# Fitting a helical minibinder to a bacterial cyclase

The site on this bacterial cyclase poses a mixed chemical problem. Its helices and strands present methionines, valines, leucines and a phenylalanine, interspersed with arginines and glutamates. A binder must cover nonpolar surface while accommodating charged groups that are costly to remove from water.

The target sequence is: MATLIVFHDVEDGEHWAKAWKQGPGSRHELFAQIGVTARTFKNPEHPNSVGLILEVPDMERFQSFMATDEVRQAMVEDRLKVETMRMLGEFTP

The starting design, a 94-residue minibinder, is: SEEEKEKIKELKEEFKEVREELKELLKELKEEMNDKQKDAKEAYKIIKENLKELEKEFDENDNLTVQELEIMIIQLYFLIFAAEWALKVVRKNQ

Backbone model:
Amino acid sequence: MATLIVFHDVEDGEHWAKAWKQGPGSRHELFAQIGVTARTFKNPEHPNSVGLILEVPDMERFQSFMATDEVRQAMVEDRLKVETMRMLGEFTP
Amino acid sequence: SEEEKEKIKELKEEFKEVREELKELLKELKEEMNDKQKDAKEAYKIIKENLKELEKEFDENDNLTVQELEIMIIQLYFLIFAAEWALKVVRKNQ
Repeated sequence: MATLIVFHDVEDGEHWAKAWKQGPGSRHELFAQIGVTARTFKNPEHPNSVGLILEVPDMERFQSFMATDEVRQAMVEDRLKVETMRMLGEFTP
Repeated sequence: SEEEKEKIKELKEEFKEVREELKELLKELKEEMNDKQKDAKEAYKIIKENLKELEKEFDENDNLTVQELEIMIIQLYFLIFAAEWALKVVRKNQ
């Protein structure tokens, strides 16, 4: 089990947010396929800067899932600026 | 543990392999984009800078954990996807 912080820019924060609304076809359901749960965040001063806190049961499965065409298609549909993506792992200083 | 050390060794080899894939994509993107494709040039620059940062961390940190390596590899795959997308856009406009 790992907790990850992910953040990135998108072209349209409202469009991104619609994809994350709870319900059938949501990005919550996409990640639920591999047991991942997500909490969504946005920067209120920069509405196209968004983020997630992910609870990831299996990092190896997550790594493989993130490389699939299904996830890549979702990133296209949600208009992510993927080159801006940053990921932080939990650690104890 | 001996199992953890073996996993780190495997992940380091995977990092090197994925890095080379990204470098090949960046070479193709550089060769095919022109000066008028500003979005592609910006993406290329950002991807190269992020790759440099990952390479620095990989080369300079002798104490990388399994989780840190897994995150770094996922970040490489994001950069590969960004490069592939940029290349697709460049080719569509030819």

The binder meets the target mainly through helix 3, with further contacts from helices 1 and 2. Each step makes a variant of the baseline, the best design so far, and is compared with it. All structures and effects on binding here are computed, not measured.

## Step 1: Q75L

As a result of Q75L, predicted affinity holds about steady. On binder helix 3, Q75 only grazes the target's strand residues R86 and M87, whereas leucine rests against M87. A nonpolar side chain suits a methionine neighbor, but this contact seems to add little. The baseline keeps Q75.

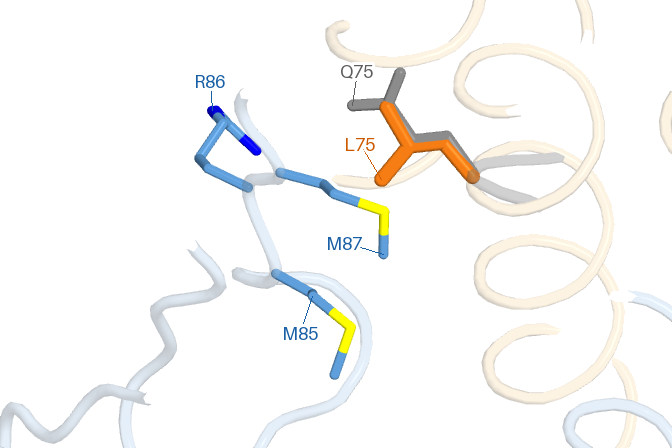
Q75L beside target M85, R86 and M87, with the old side chain in gray, the new one in orange and target residues in blue. These views use one predicted model apiece and draw its polar contacts as dashes; the text goes by what most predictions agree on, which may be fewer bonds.

## Step 2: F81K

With F81K, the design likely ranks below the baseline as a binder. The ring of F81, on helix 3, lies against target R72, M75 and V82. The lysine variant adopts a different pose, in which K81 merely brushes target Q63. Losing the ring and bringing a positive charge toward R72 may both disfavor the original arrangement. F81 stays.

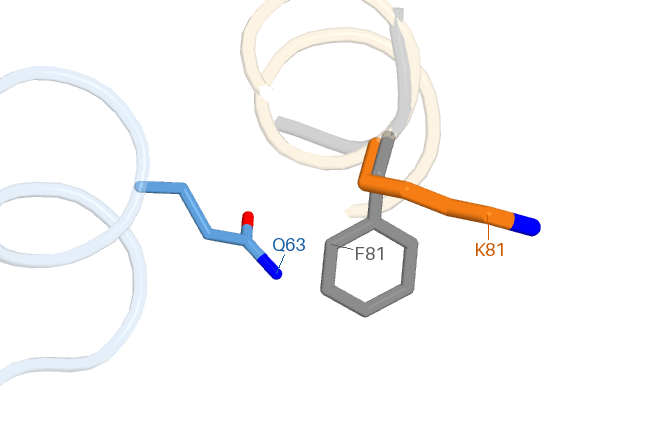
F81K near target Q63, with the old binder laid onto the new pose.

## Step 3: I46L and F81K

Consider I46L together with F81K. Relative to the baseline, predicted affinity is lowered. The binder again sits differently: position 46, on helix 2, trades target E83 for S64, and position 81 leaves target R72, M75 and V82 for a glancing contact with Q63. Since F81K alone also lowers the ranking and shifts the pose, this step says little about I46L. Neither substitution is kept.

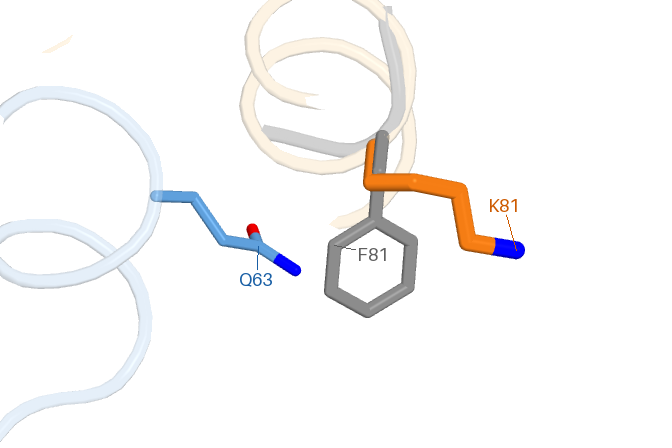
F81K in the double variant near target Q63, with the old binder laid onto the new pose.

## Step 4: F81E

As a result of F81E, predicted affinity decreases. Glutamate stays against target R72 and forms a salt bridge with it, but gives up the ring's packing with target M75 and V82. The charge pair apparently cannot repay the lost nonpolar contact and the cost of partly desolvating a carboxylate. The baseline is unchanged.

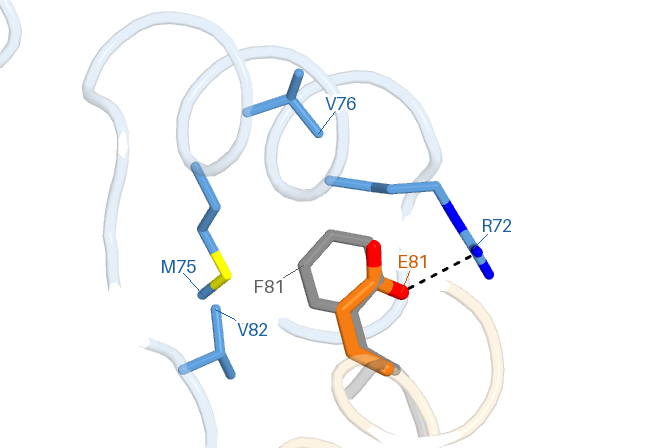
F81E with target R72, M75, V76 and V82.

## Step 5: A82S

With A82S, the binder is expected to rank below the baseline. A82, on helix 3, sets its methyl group against target V82 and E83. The serine variant cannot be placed reliably, so its contacts are unknown. One possibility is that the hydroxyl enters a snug space without a hydrogen-bond partner. Alanine is retained.

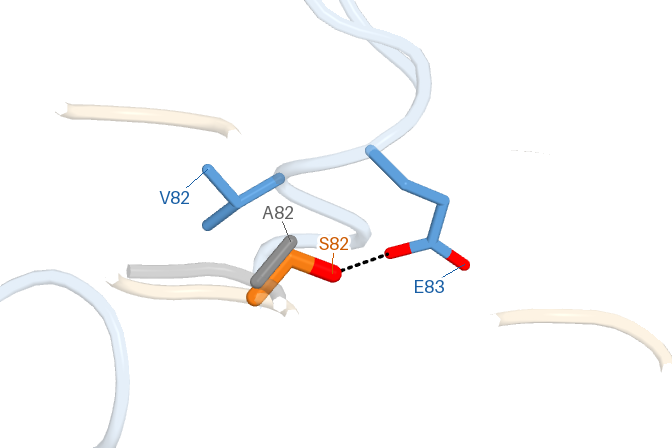
A82S with target V82 and E83.

## Step 6: I71Y

Consider I71Y. Modelled affinity falls far below that of the baseline. I71, on helix 3, fits against L4 and M87 on the target's strands, while the tyrosine variant has no dependable pose. A long, rigid ring with a polar tip may be too much for a space that accommodates isoleucine. I71 stays.

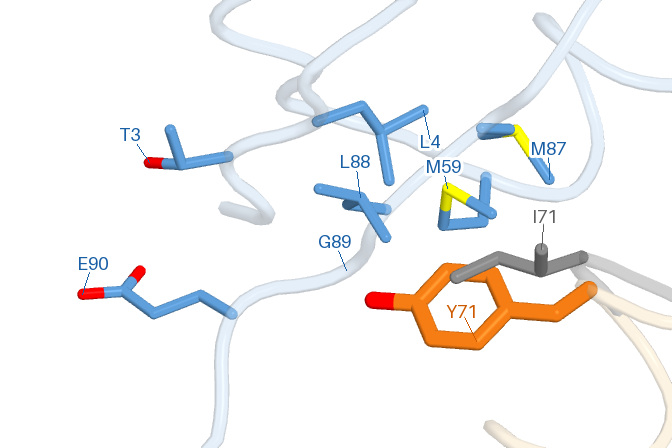
I71Y with nearby target residues, including L4, M59, M87 and E90.

## Step 7: I74E

As a result of I74E, predicted affinity decreases sharply. I74, on helix 3, nestles against target F62, Q63 and M87. How the glutamate variant would sit is uncertain, but the old pose would put a carboxylate beside phenylalanine and methionine, which cannot replace the water it sheds. That penalty plausibly explains the loss. The substitution is dropped.

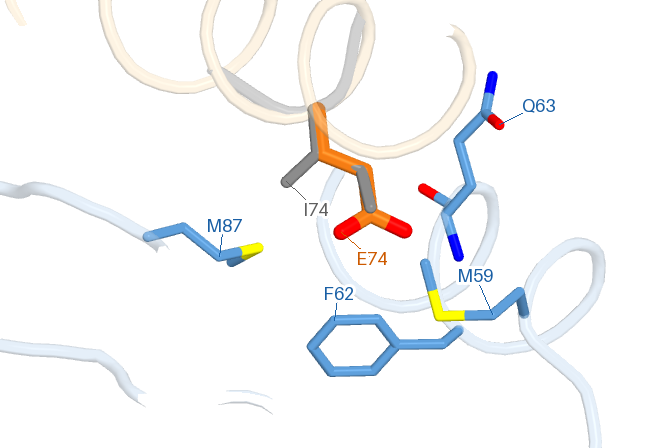
I74E with target M59, F62, Q63 and M87, the variant laid onto the earlier design's pose.

## Step 8: N50I

With N50I, the design likely ranks far below the baseline. From helix 2, N50 hydrogen-bonds to target R86 and to the backbone of target E83. The variant yields no trustworthy placement. An isoleucine side chain can neither donate nor accept a hydrogen bond, so the result suggests that these polar links help position the binder. N50 remains.

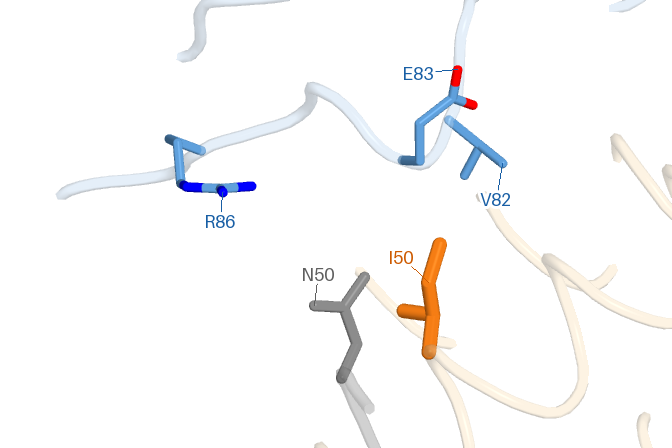
N50I with target V82, E83 and R86.

## Step 9: E84R

Consider E84R. Relative to the baseline, computed affinity is greatly lowered. Binder E84, on helix 3, forms a salt bridge with target R72, and with arginine in its place the pose is unresolved. Turning attraction into repulsion is a reasonable explanation, although a charge reversal cannot tell us what the bridge itself is worth. E84 is kept.

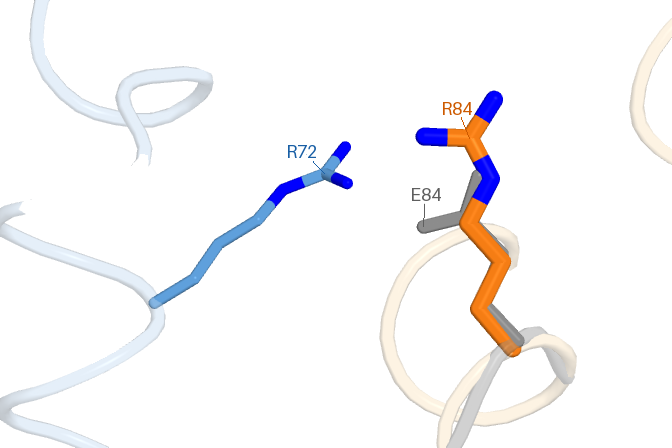
E84R with target R72, the variant laid onto the earlier design's pose.

## Step 10: I74M

As a result of I74M, predicted affinity increases greatly. Methionine meets the same target residues as isoleucine: F62, Q63 and M87. It is also nonpolar, but longer and unbranched, so it may mold itself to them more closely.

Contacts shift elsewhere too. Binder I47 now reaches target E83, and the backbone of binder E70 hydrogen-bonds to target Q63, although E70 also comes near the like charge of target E60. Target Q63 loses its hydrogen bond with binder E14 and its packing with binder I73. The gain may therefore reflect a wider settling of the interface. I74M enters the baseline.

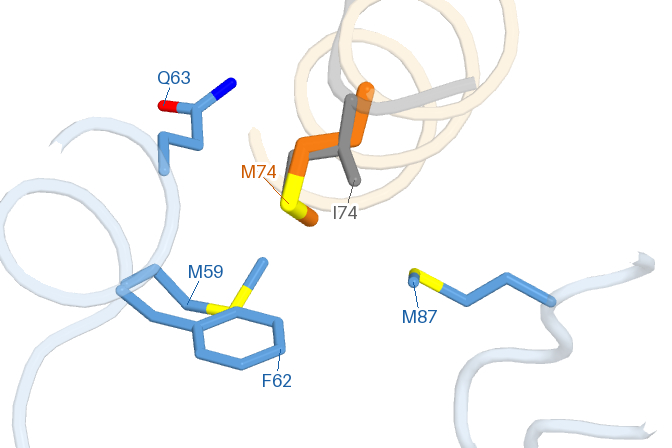
I74M with target M59, F62, Q63 and M87.

## Step 11: W85L

With W85L, the binder likely ranks above the baseline. W85, toward the end of helix 3, leans on target V76, whereas the smaller leucine only skims target V76 and V82. Lighter contact does not itself explain a gain. Perhaps removing the bulky ring lets the helix seat more comfortably. W85L is carried forward with I74M.

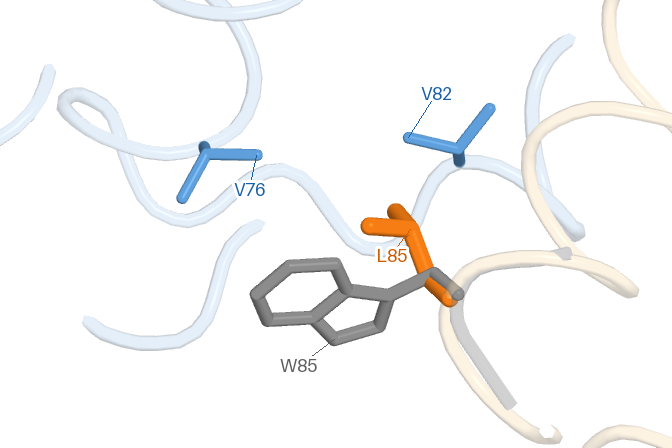
W85L with target V76 and V82.

## Step 12: F81D

Consider F81D. Predicted affinity is much lower than the baseline's. Aspartate scarcely reaches target R72, M75 and V82, against which phenylalanine packs, and binder A43 and I47 lose contact with target E83. A short, charged side chain seems poorly suited to covering this largely nonpolar patch, even with an arginine nearby. The baseline keeps F81.

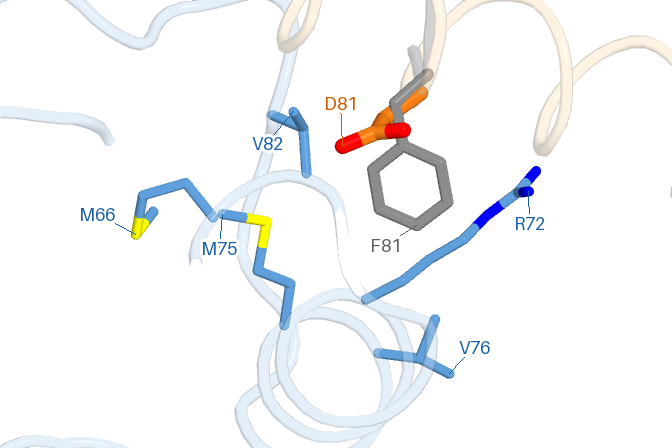
F81D with target M66, R72, M75, V76 and V82.

## Step 13: M33I and L79G

As a result of M33I and L79G together, modelled affinity increases. Binder position 33 lies in a loop and has no lasting contact with the target before or after. L79, on helix 3, lightly touches target E83, while glycine makes no consistent contact. Elsewhere, binder F78 loses its packing with target M75.

These contacts do not explain the improvement, and glycine usually destabilizes a helix. Neither substitution is tested alone, so the credit belongs to the pair, and both join the baseline.

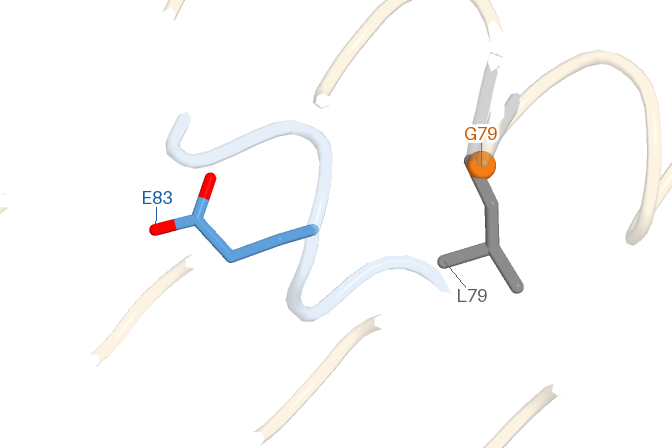
L79G with target E83.

## Step 14: F81Q

With F81Q, the design is expected to rank below the baseline. Glutamine keeps contact with target R72 and V82 and hydrogen-bonds to the R72 backbone, but loses target M75. Binder E14 regains its hydrogen bond to target Q63, and binder L85 settles against target V76. These additions apparently do not make up for the ring's broad nonpolar face, which lysine, glutamate and aspartate also lack. F81 stays.

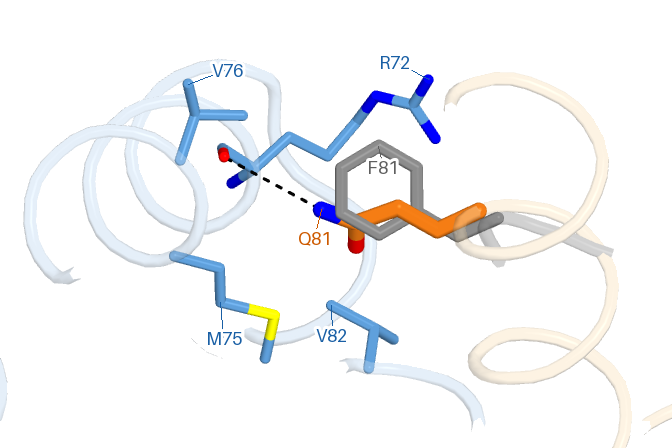
F81Q with target R72, M75, V76 and V82.

## Step 15: Q75Y

Consider Q75Y. Relative to the baseline, predicted affinity is lowered. Where binder Q75 hardly meets target R86 and M87, tyrosine lies against them and hydrogen-bonds to the M87 backbone. The added contacts do not account for the loss. Since leucine makes little difference here in the starting design, the cost may lie in accommodating the larger ring. Q75 is retained.

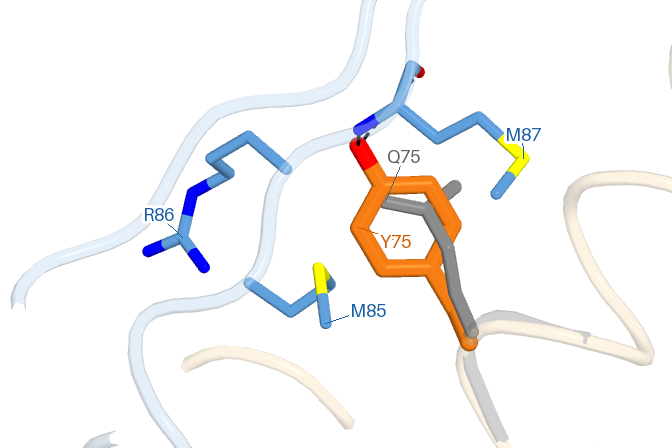
Q75Y with target M85, R86 and M87.

## Step 16: M74Y

As a result of M74Y, computed affinity decreases. Tyrosine preserves methionine's contacts with target F62, Q63 and M87, extends to target M59 and hydrogen-bonds to the Q63 backbone. Touching more of the target need not mean fitting it better, and the rigid ring may adapt less well than a flexible chain. M74 remains.

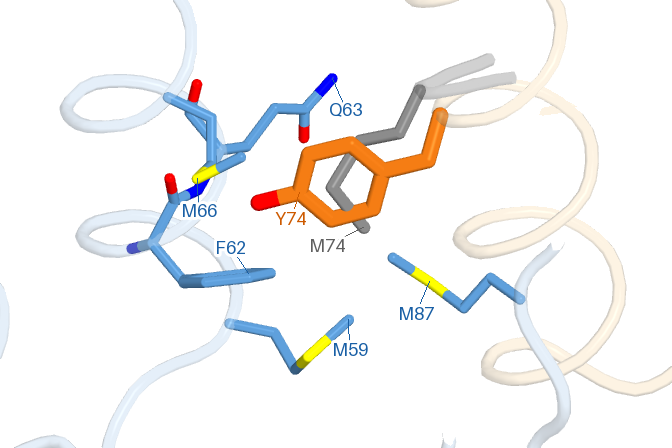
M74Y with target M59, F62, Q63, M66 and M87.

## Step 17: M74D

With M74D, the binder likely ranks far below the baseline. The pose changes, and position 74 leaves target F62, Q63 and M87 to lie near target E83, another negative charge. As with glutamate at this position, the probable cause is that a carboxylate is poorly tolerated against the original nonpolar patch. The baseline is unchanged.

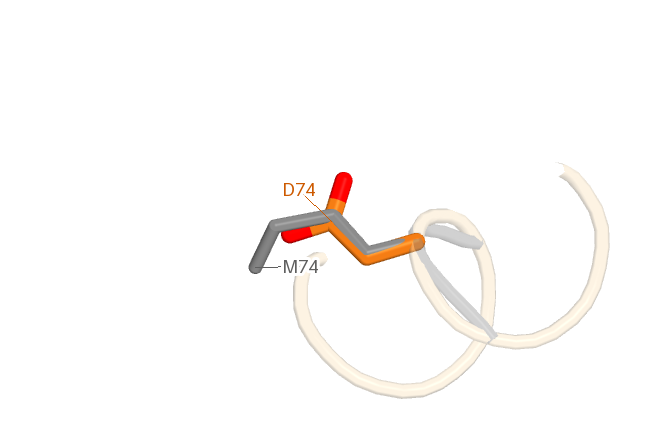
M74D with the old binder laid onto the new pose and no target residue close enough to be drawn.

## The design with M33I, I74M, L79G and W85L

The best design of the series carries these four substitutions. It ranks far above the start in predicted binding, and its interface is modelled with confidence.

Its sequence is: SEEEKEKIKELKEEFKEVREELKELLKELKEEINDKQKDAKEAYKIIKENLKELEKEFDENDNLTVQELEIMIMQLYFGIFAAELALKVVRKNQ

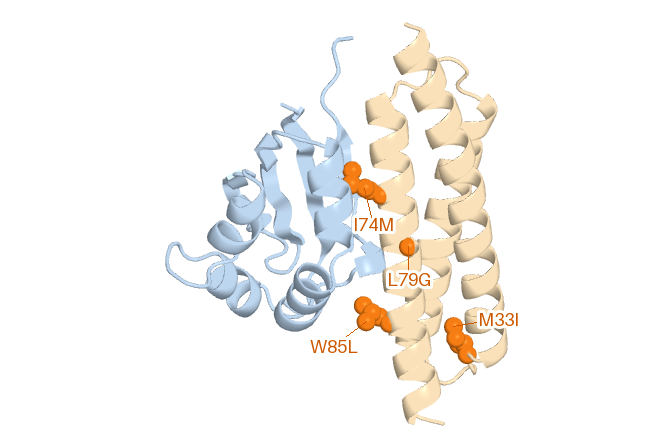
The whole final complex, with the target in pale blue, the binder in pale orange and the side chains that differ from the start as orange spheres.

## What this target wants from a binder

The predictions favor a closely fitted nonpolar face on binder helix 3. I71 meets target L4 and M87, where tyrosine fares much worse. Position 74, against target F62, Q63 and M87, does best with flexible methionine among the residues tried. F81 covers target R72, M75 and V82 and outranks every polar or charged replacement tested. Small, nonpolar A82 suits its place against target V82 and E83, and binder position 85 prefers leucine to tryptophan. Binder F78 lies against target M66, M85 and M87, although no variant tests it.

The predictions also favor particular polar residues. On helix 2, N50 supplies hydrogen bonds to target R86 and the E83 backbone, while binder A43, I46 and I47 pack around that glutamate. At binder position 84, glutamate is strongly preferred to arginine, though its salt bridge with target R72 is not among the final design's contacts.

The changes to avoid, on these predictions, are acidic residues at binder position 74, polar or charged replacements at 81, serine at 82, tyrosine at 71, 74 or 75, and loss of hydrogen bonding at 50. An added hydrogen bond or salt bridge is not enough reason to keep a substitution, because the size and nonpolar fit of the side chain appear to matter more along this face.